Side-chain changes in an antibody Fv against a cyclovirus Rep endonuclease domain

The target was the endonuclease domain of the replication-associated protein (Rep) from Human associated cyclovirus 1, a CRESS-DNA virus.

Target sequence: NSTVRRFCFTWNNYTELNYALCQEFIKKYCKYGIVGKELAPTTNTPHLQGFCNLQKPMRFSTIKKRLDNGIHIEKSMGSDTQNQTYCSKSGEFFEAGDP

The starting binder was this antibody Fv: VH: QITLKESGPTLVKPTQTLTLTCTFSGFSLSTGLVALSWIRQPPGKALEWLASIDYDDDKFNNPSLKSRLTVTKDTSKNQVVLTMTNMDPVDTATYYCARIKFFSPFESGLDIWGQGTLVTVSS VL: DIQMTQSPSSLSTSVGDRVTITCRASQDIINKVAWYQQKPGKAPKLLIYAADKLQSGVASRFSGSGSGTDFTFTISSLQPEDVATYFCQQLTLSSSTFGQGTKLEIK

The predicted pose of the binder on its target:
């Protein structure tokens, strides 16, 4: 159960409460973070795609506890700006902090 | 032009340690959005992922083989090295290095592969 | 551990035919699927990434679709140079699993 400072996540079939939770997580724990609302092109499944650059490293298990055990999390390979571009592509998103 | 080339022994005895080197050119492993991966293929069989190493020196091993595998890199030499201990005849395969390209932070593929090197494990 | 079940294991068809190959993931992998072509004695070549995106330089007759657990690879009109073995792959930075492969031949 390793720690990570910069991670990407996907949250399928989200609720508005889940989206609000991501916003609060970003405000509280991130140097920079973004979460965007998306629809899968073939299945039309709503999902959140997000990125967090944490103030301090956090264990993957802690991230899941604070958000949801069912989210897909992985270490991010992209810069803050590359993630900003990707996660904002739908036009409906929340971001906070400096990339 | 981007290239990868595997080098190392082609014949290894059972119980010995295999060391393979991937030498690459035309890109840098010091930047984000790429990583390097080792994959093997026994003759006539499916591909099997072994290990990966990213620009930030994080390493990921196939859990079924994790105690046998070590991956390291030397970005000054454009090399990634795979070490696999306790070789057995079932490990006979073509070993490839390949680049994982992240086309976005959420989208990846093995876009460039080496030609592969056949390693035979036999007495 | 994620398994990728690919079908069919082999396929023989005619030039000009539409070819369909499927992969099923043992769990939801979103769109984390790539498809590869491998000719005898050669390394695999990336055709499709992120389930449905065409790699640069790859012919437009190749396509992919699917999300979640069920993924499809299609050749719209088979050409003689497409004789090869095709593999699907689940791929993240930390994990990868390949399907067993589909050997495609022209009858």
């Amino acid at each position: 159960n390793s720690t990570v400072r910069r991670f990407c996540f996907t949250w399928n079939n989200y609720t508005e409460l889940n989206y609000a939770l991501c916003q609060e997580f970003i405000k509280k724990y991130c140097k920079y973070g973004i979460v965007g609302k998306e629809l899968a092109p073939t299945t039309n499944t709503p999902h959140l795609q997000g990125f967090c650059n944490l103030q301090k490293p956090m264990r993957f298990s802690t991230i899941k506890k604070r958000l949801d055990n069912g989210i897909h999390i992985e270490k991010s390979m992209g810069s803050d700006t590359q993630n900003q571009t990707y996660c904002s592509k739908s036009g409906e998103f929340f971001e906070a902090g400096d990339p | 032009q981007i290239t990868l080339k595997e080098s190392g022994p082609t014949l290894v005895k059972p119980t010995q340690t295999l060391t393979l080197t991937c030498t690459f050119s035309g890109f840098s492993l010091s930047t984000g959005l790429v990583a390097l991966s080792w994959i093997r293929q026994p003759p006539g069989k499916a591909l099997e992922w072994l290990a990966s190493i990213d620009y930030d020196d994080d390493k990921f091993n196939n859990p079924s083989l994790k105690s046998r595998l070590t991956v390291t890199k030397d970005t000054s030499k454009n090399q990634v090295v795979l070490t696999m201990t306790n070789m057995d005849p079932v490990d006979t395969a073509t070993y490839y290095c390949a680049r994982i390209k992240f086309f976005s932070p959420f989208e990846s593929g093995l876009d460039i592969w080496g030609q592969g090197t056949l390693v035979t494990v036999s007495s | 551990d994620i398994q990728m079940t690919q079908s069919p294991s082999s396929l023989s068809t005619s030039v000009g035919d539409r070819v369909t190959i499927t992969c099923r993931a043992s769990q939801d992998i979103i769109n984390k699927v790539a498809w590869y072509q491998q000719k005898p004695g050669k390394a695999p070549k990336l055709l499709i990434y992120a389930a449905d995106k065409l790699q640069s330089g790859v012919a437009s007759r190749f396509s992919g679709s699917g999300s979640g657990t069920d993924f499809t690879f299609t050749i719209s009109s088979l050409q003689p140079e497409d004789v090869a073995t095709y593999f699907c792959q689940q791929l993240t930075l930390s994990s990868s699993t390949f399907g067993q492969g589909t050997k495609l031949e022209i009858k």

Numbering runs sequentially along each chain, with no antibody scheme. Binder residues are marked VH or VL, and unmarked residues belong to the target.

The site ran from a strand surface bearing T10, N12, H72, E74 and K75, through a loop around M77, to a helix bearing Q82, N83, Y86 and C87. VL lay mainly over the strands, CDR-H1 and CDR-H2 gathered around K75 and M77, and CDR-H3 covered the helix. Every structure here, and every gain, loss or tie, was computed rather than measured. Each round was compared with the best design so far, called the reference.

Round 1, VL D28->T/VL T92->Y, was disfavored by the calculation. The threonine in CDR-L1 traded the aspartate's hydrogen bond to N12 for a backbone hydrogen bond with H72, while the tyrosine in CDR-L3 rested against E74 as its predecessor had. Elsewhere, VL I30 left H72, VH L33 left Q82, and VH E107 lost its hydrogen bond to Y86. Either change could have been responsible.

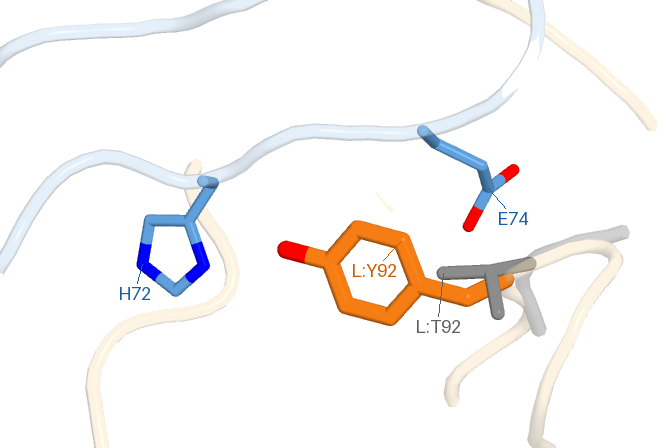
VL T92->Y beside target H72 and E74, with the old side chain gray, the new one orange and target residues blue. Only one of the repeated predictions is pictured each time, with dashes for its possible hydrogen bonds; some don't hold up in repeat predictions, and the text doesn't count them.

In round 2, VL S94->Q made no real difference. The serine in CDR-L3 had no lasting contact with the target, and the longer glutamine reached E74. That extra touch apparently offered little, and the starting design remained the reference.

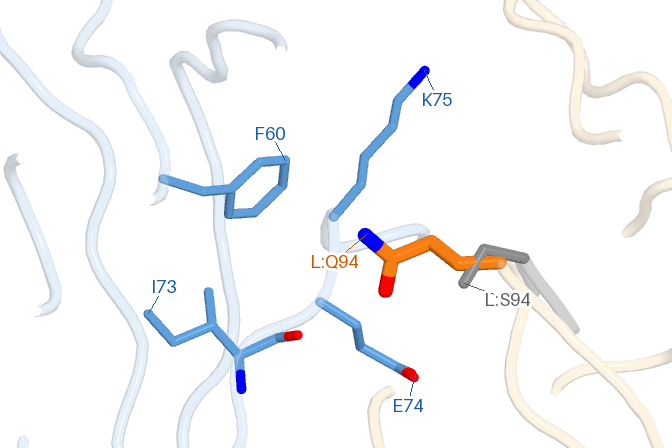
VL S94->Q with target F60, I73, E74 and K75.

The calculation was indifferent to VL L93->V in round 3. Leucine had lain against K75 and M77. The shorter valine kept M77, let go of K75 and made a backbone hydrogen bond with E74, so loss and gain may have balanced.

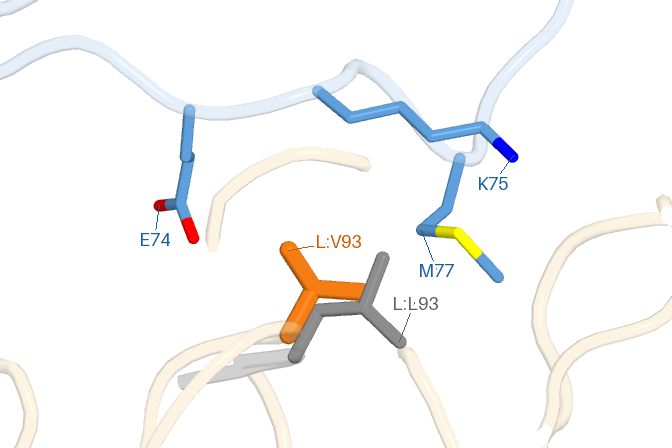
VL L93->V with target E74, K75 and M77.

Round 4 tried VH E107->M, which the calculation disfavored. This CDR-H3 glutamate had both leaned on Y86 and hydrogen-bonded to it, whereas methionine only grazed it. A carboxylate accepts a hydrogen bond from a tyrosine hydroxyl much better than a thioether does, which may explain the drop.

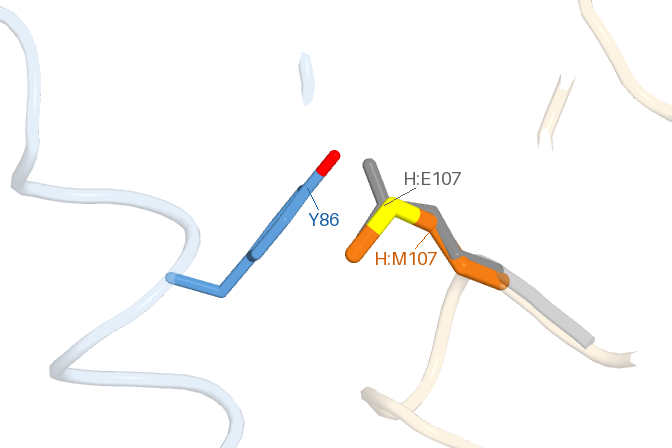
VH E107->M beside target Y86.

VH S104->T/VL L93->V, in round 5, came out level with the reference and was not kept. Threonine sat against Y86 as serine had, and valine held M77 but not K75. New contacts elsewhere, including VH L33 with G78 and VL S67 with T43, brought no net benefit.

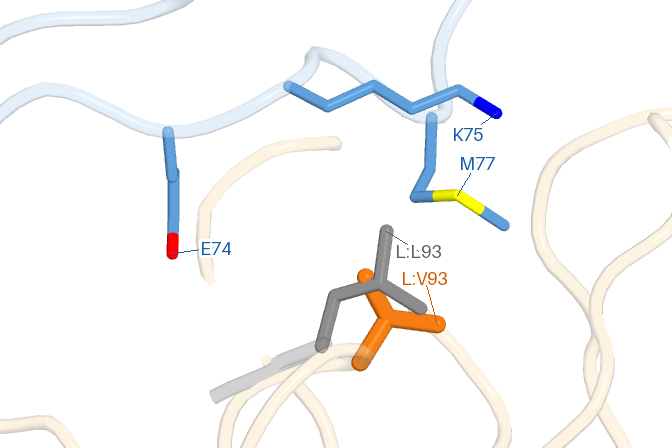
VL L93->V in round 5, with target E74, K75 and M77.

In round 6, VH L33->D was disfavored. The CDR-H1 leucine had made a backbone-to-backbone hydrogen bond with M77 and rested on Q82. Aspartate did neither, touching G78 in a shifted pose. VH G32 gained a backbone bond with G78 and VH Y55 reached R6, but the salt bridge from VH D56 to K75 broke. The leucine side chain probably helped seat its loop, which would explain how replacing it could cost a backbone bond.

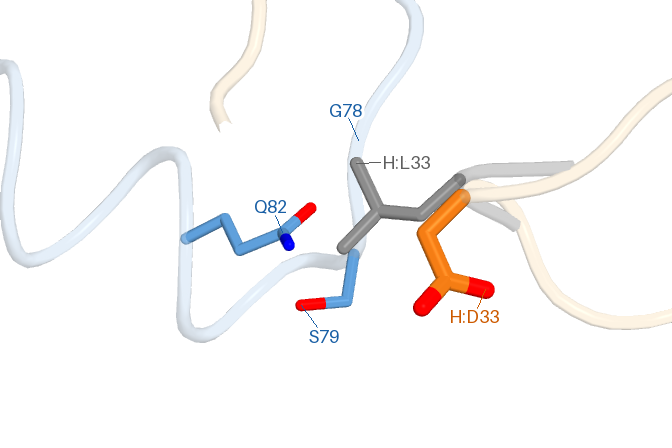
VH L33->D with target G78, S79 and Q82, the old binder laid onto the new pose.

The calculation disfavored VH D56->E/VH S104->D in round 7. Locally little differed, since the glutamate still paired with K75 and the aspartate still met Y86. However, VH L33 lost its hold on M77 and Q82, and VH E107 no longer lay against Y86. A longer acid in CDR-H2 or an added charge near VH E107 might have nudged the loops, but the two were not tested separately.

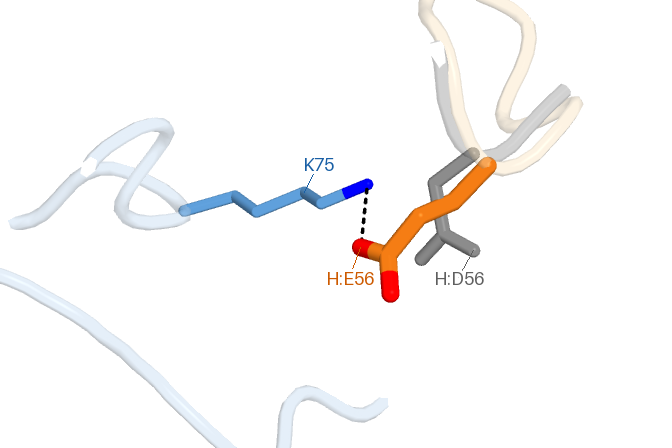
VH D56->E beside target K75.

Round 8, VL I30->L, was favored by the calculation and became the reference. Both side chains lay against T10 and H72, so the contacts alone did not explain the gain. Leucine branches one carbon farther from the backbone than isoleucine, and that shape may have fitted the strand surface more comfortably.

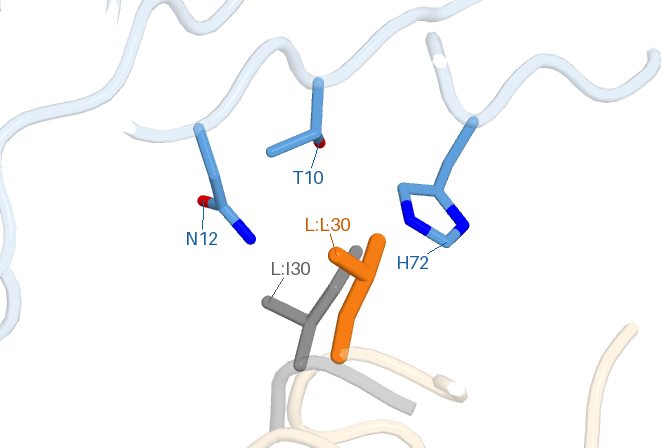
VL I30->L with target T10, N12 and H72.

On this new background, round 9 tested VL L93->V, and the result was neutral. This time valine touched both K75 and M77, as leucine did, although VH E107 parted from Y86 and VL T92 from E74. The position seemed to accept either aliphatic side chain, and leucine stayed.

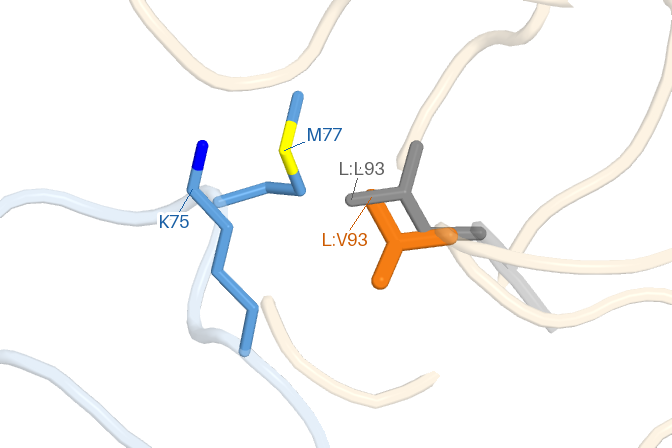
VL L93->V in round 9, with target K75 and M77.

VH E107->V was strongly disfavored in round 10. Valine made no stable contact with the target, giving up both the hydrogen bond and the packing at Y86. VH P105 also came away from Y86, VH L33 from Q82 and VH D54 from M77. Together with the methionine result, this suggested that the position needed both reach and a polar tip, and valine had neither.

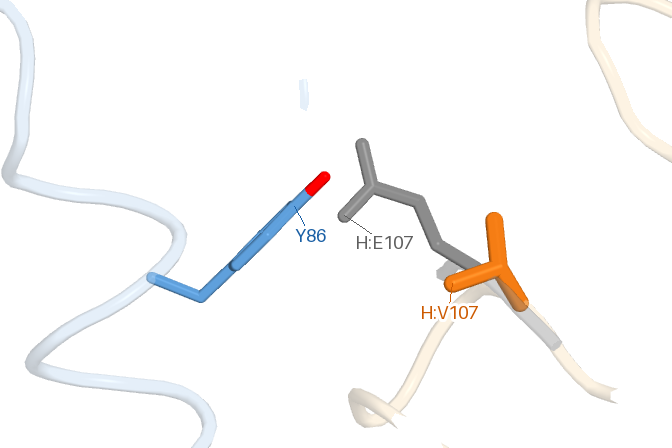
VH E107->V beside target Y86.

Round 11 brought VH Y55->H/VH S104->T, a pair the calculation favored, and both were carried forward. Histidine took over the tyrosine's contact with M77, and threonine took over the serine's with Y86. Nearby, VH P105 exchanged Y86 for G78, while VL T92 left E74. The threonine had been part of a neutral pair in round 5, but on another background, and the histidine was never tried alone, so the credit belonged to the pair.

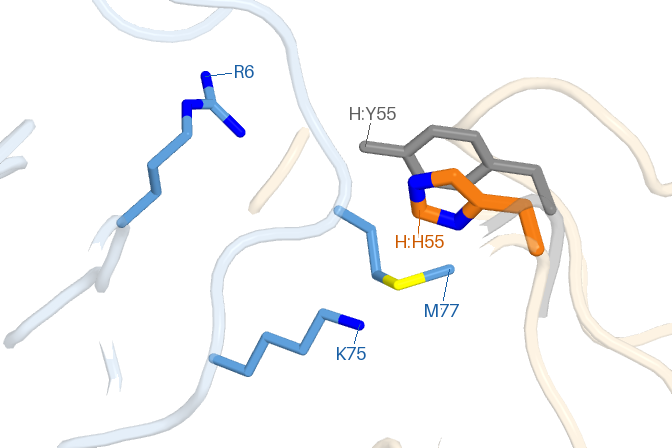
VH Y55->H with target R6, K75 and M77.

In round 12, the calculation heavily disfavored VH D54->W/VL D28->N. Tryptophan spread over K75, S76 and M77 but could not replace the aspartate's salt bridge to K75, and both VH L33 and VH H55 lost their links to M77. In the reference, VL D28 had hydrogen-bonded to N12 and engaged H72, whereas asparagine held on to neither. Lost charge at either position, or the bulk of the indole, could have contributed.

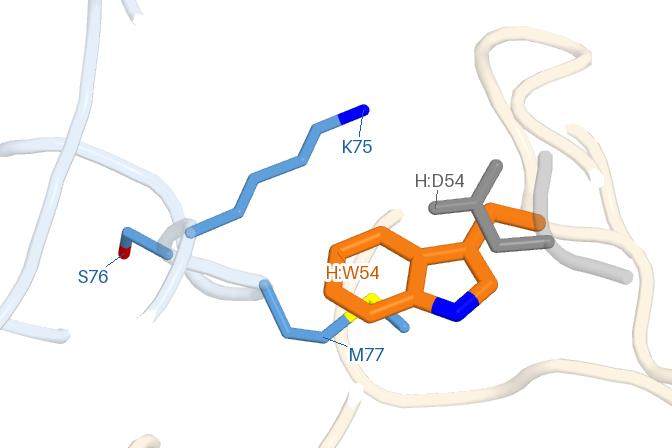
VH D54->W with target K75, S76 and M77.

Round 13, VH A35->Y/VL L30->T, was disfavored by a wide margin. The alanine had only brushed M77, and the leucine had covered T10 and H72. The variant could not be placed reliably on the target, so its contacts offered no explanation. Tyrosine may have overfilled a small space, or threonine may have supplied too little nonpolar surface.

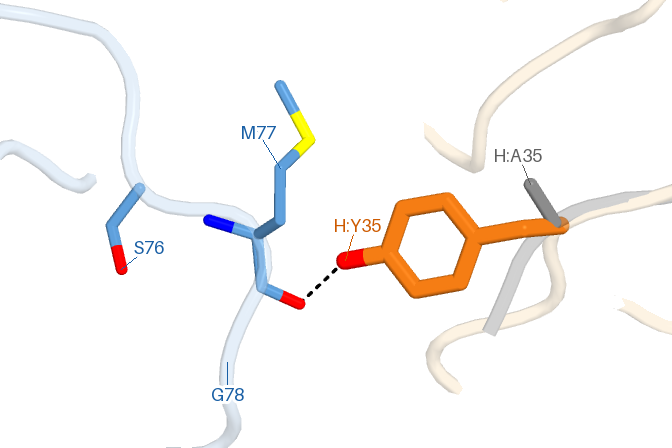
VH A35->Y with target S76, M77 and G78, the old binder laid onto the new pose.

With VH P105->Y, round 14 gave a strongly disfavored design. Tyrosine kept the proline's contacts with G78, Q82 and N83, reached Y86 and added a hydrogen bond to Q82. Yet VH L33 lost Q82 and its backbone bond with M77, and VH D54 slipped off M77. The large ring may have displaced its neighbors, or CDR-H3 may have needed proline's rigidity. Richer contacts at one position did not make a better interface.

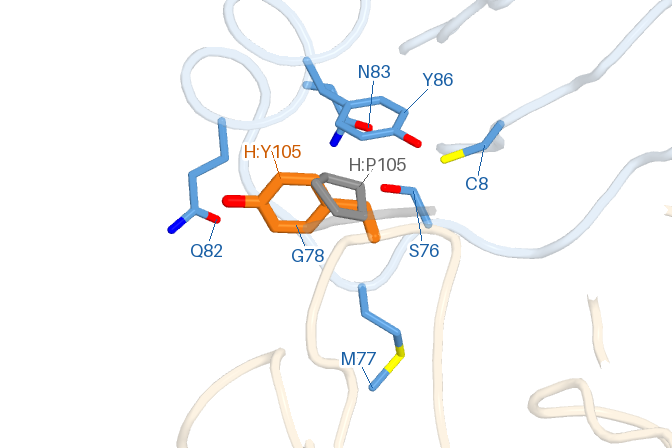
VH P105->Y among target residues including M77, G78, Q82, N83 and Y86.

In round 15, VH G32->R was slightly favored by the calculation and was kept. Glycine had scarcely reached M77, while arginine lay along G78 and S79. It also brought a positive charge close to R6, and that repulsion may have offset part of the benefit of covering the loop.

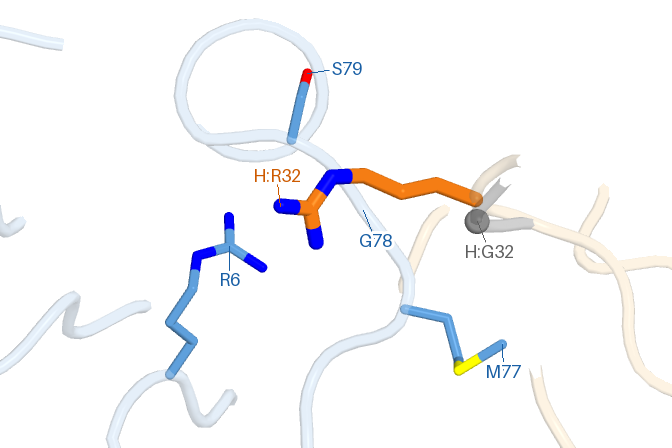
VH G32->R with target R6, M77, G78 and S79.

The best design overall combined VH G32->R/VH Y55->H/VH S104->T/VL I30->L. The calculation favored it greatly over the start, and its interface was predicted with confidence.

Final sequence: VH: QITLKESGPTLVKPTQTLTLTCTFSGFSLSTRLVALSWIRQPPGKALEWLASIDHDDDKFNNPSLKSRLTVTKDTSKNQVVLTMTNMDPVDTATYYCARIKFFTPFESGLDIWGQGTLVTVSS VL: DIQMTQSPSSLSTSVGDRVTITCRASQDILNKVAWYQQKPGKAPKLLIYAADKLQSGVASRFSGSGSGTDFTFTISSLQPEDVATYFCQQLTLSSSTFGQGTKLEIK

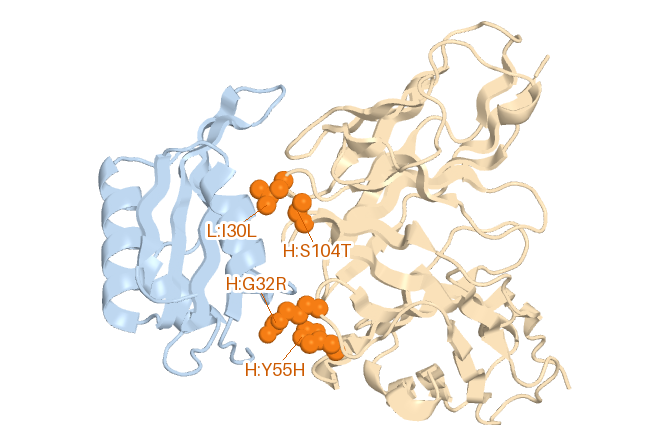
The final complex, with the target pale blue, the binder pale orange and the side chains that differ from the start as orange spheres.

Taken together, the predictions favored a binder that met K75 with acids and enclosed M77. VH D54, VH D56 and VH D58 supplied the salt bridges, while VH H55, VH F102 and VL L93 surrounded the methionine and VH L33 bonded to its backbone. At the helix, they favored proline at VH 105 and a glutamate at VH 107 that could hydrogen-bond to Y86. Threonine at VH 104 was favored together with histidine at VH 55. VH F106 spanned C8, Q49, Y86 and C87 but was never varied. On the strands, leucine was preferred to isoleucine at VL 30, next to VL D28 and its bond to N12. Arginine at VH 32 helped a little, and valine at VL 93 or glutamine at VL 94 was simply tolerated.

The predictions argued against an acid at VH 33, nonpolar replacements at VH 107 and a large ring at VH 105. Bulky aromatics at VH 35, VH 54 or VL 92, replacement of VL D28, and the acidic changes at VH 56 and VH 104 were disfavored only within pairs, so those cautions were less certain. Many disfavored designs had loosened VH L33 from M77 or Q82, which made those contacts worth checking after a change anywhere in the interface.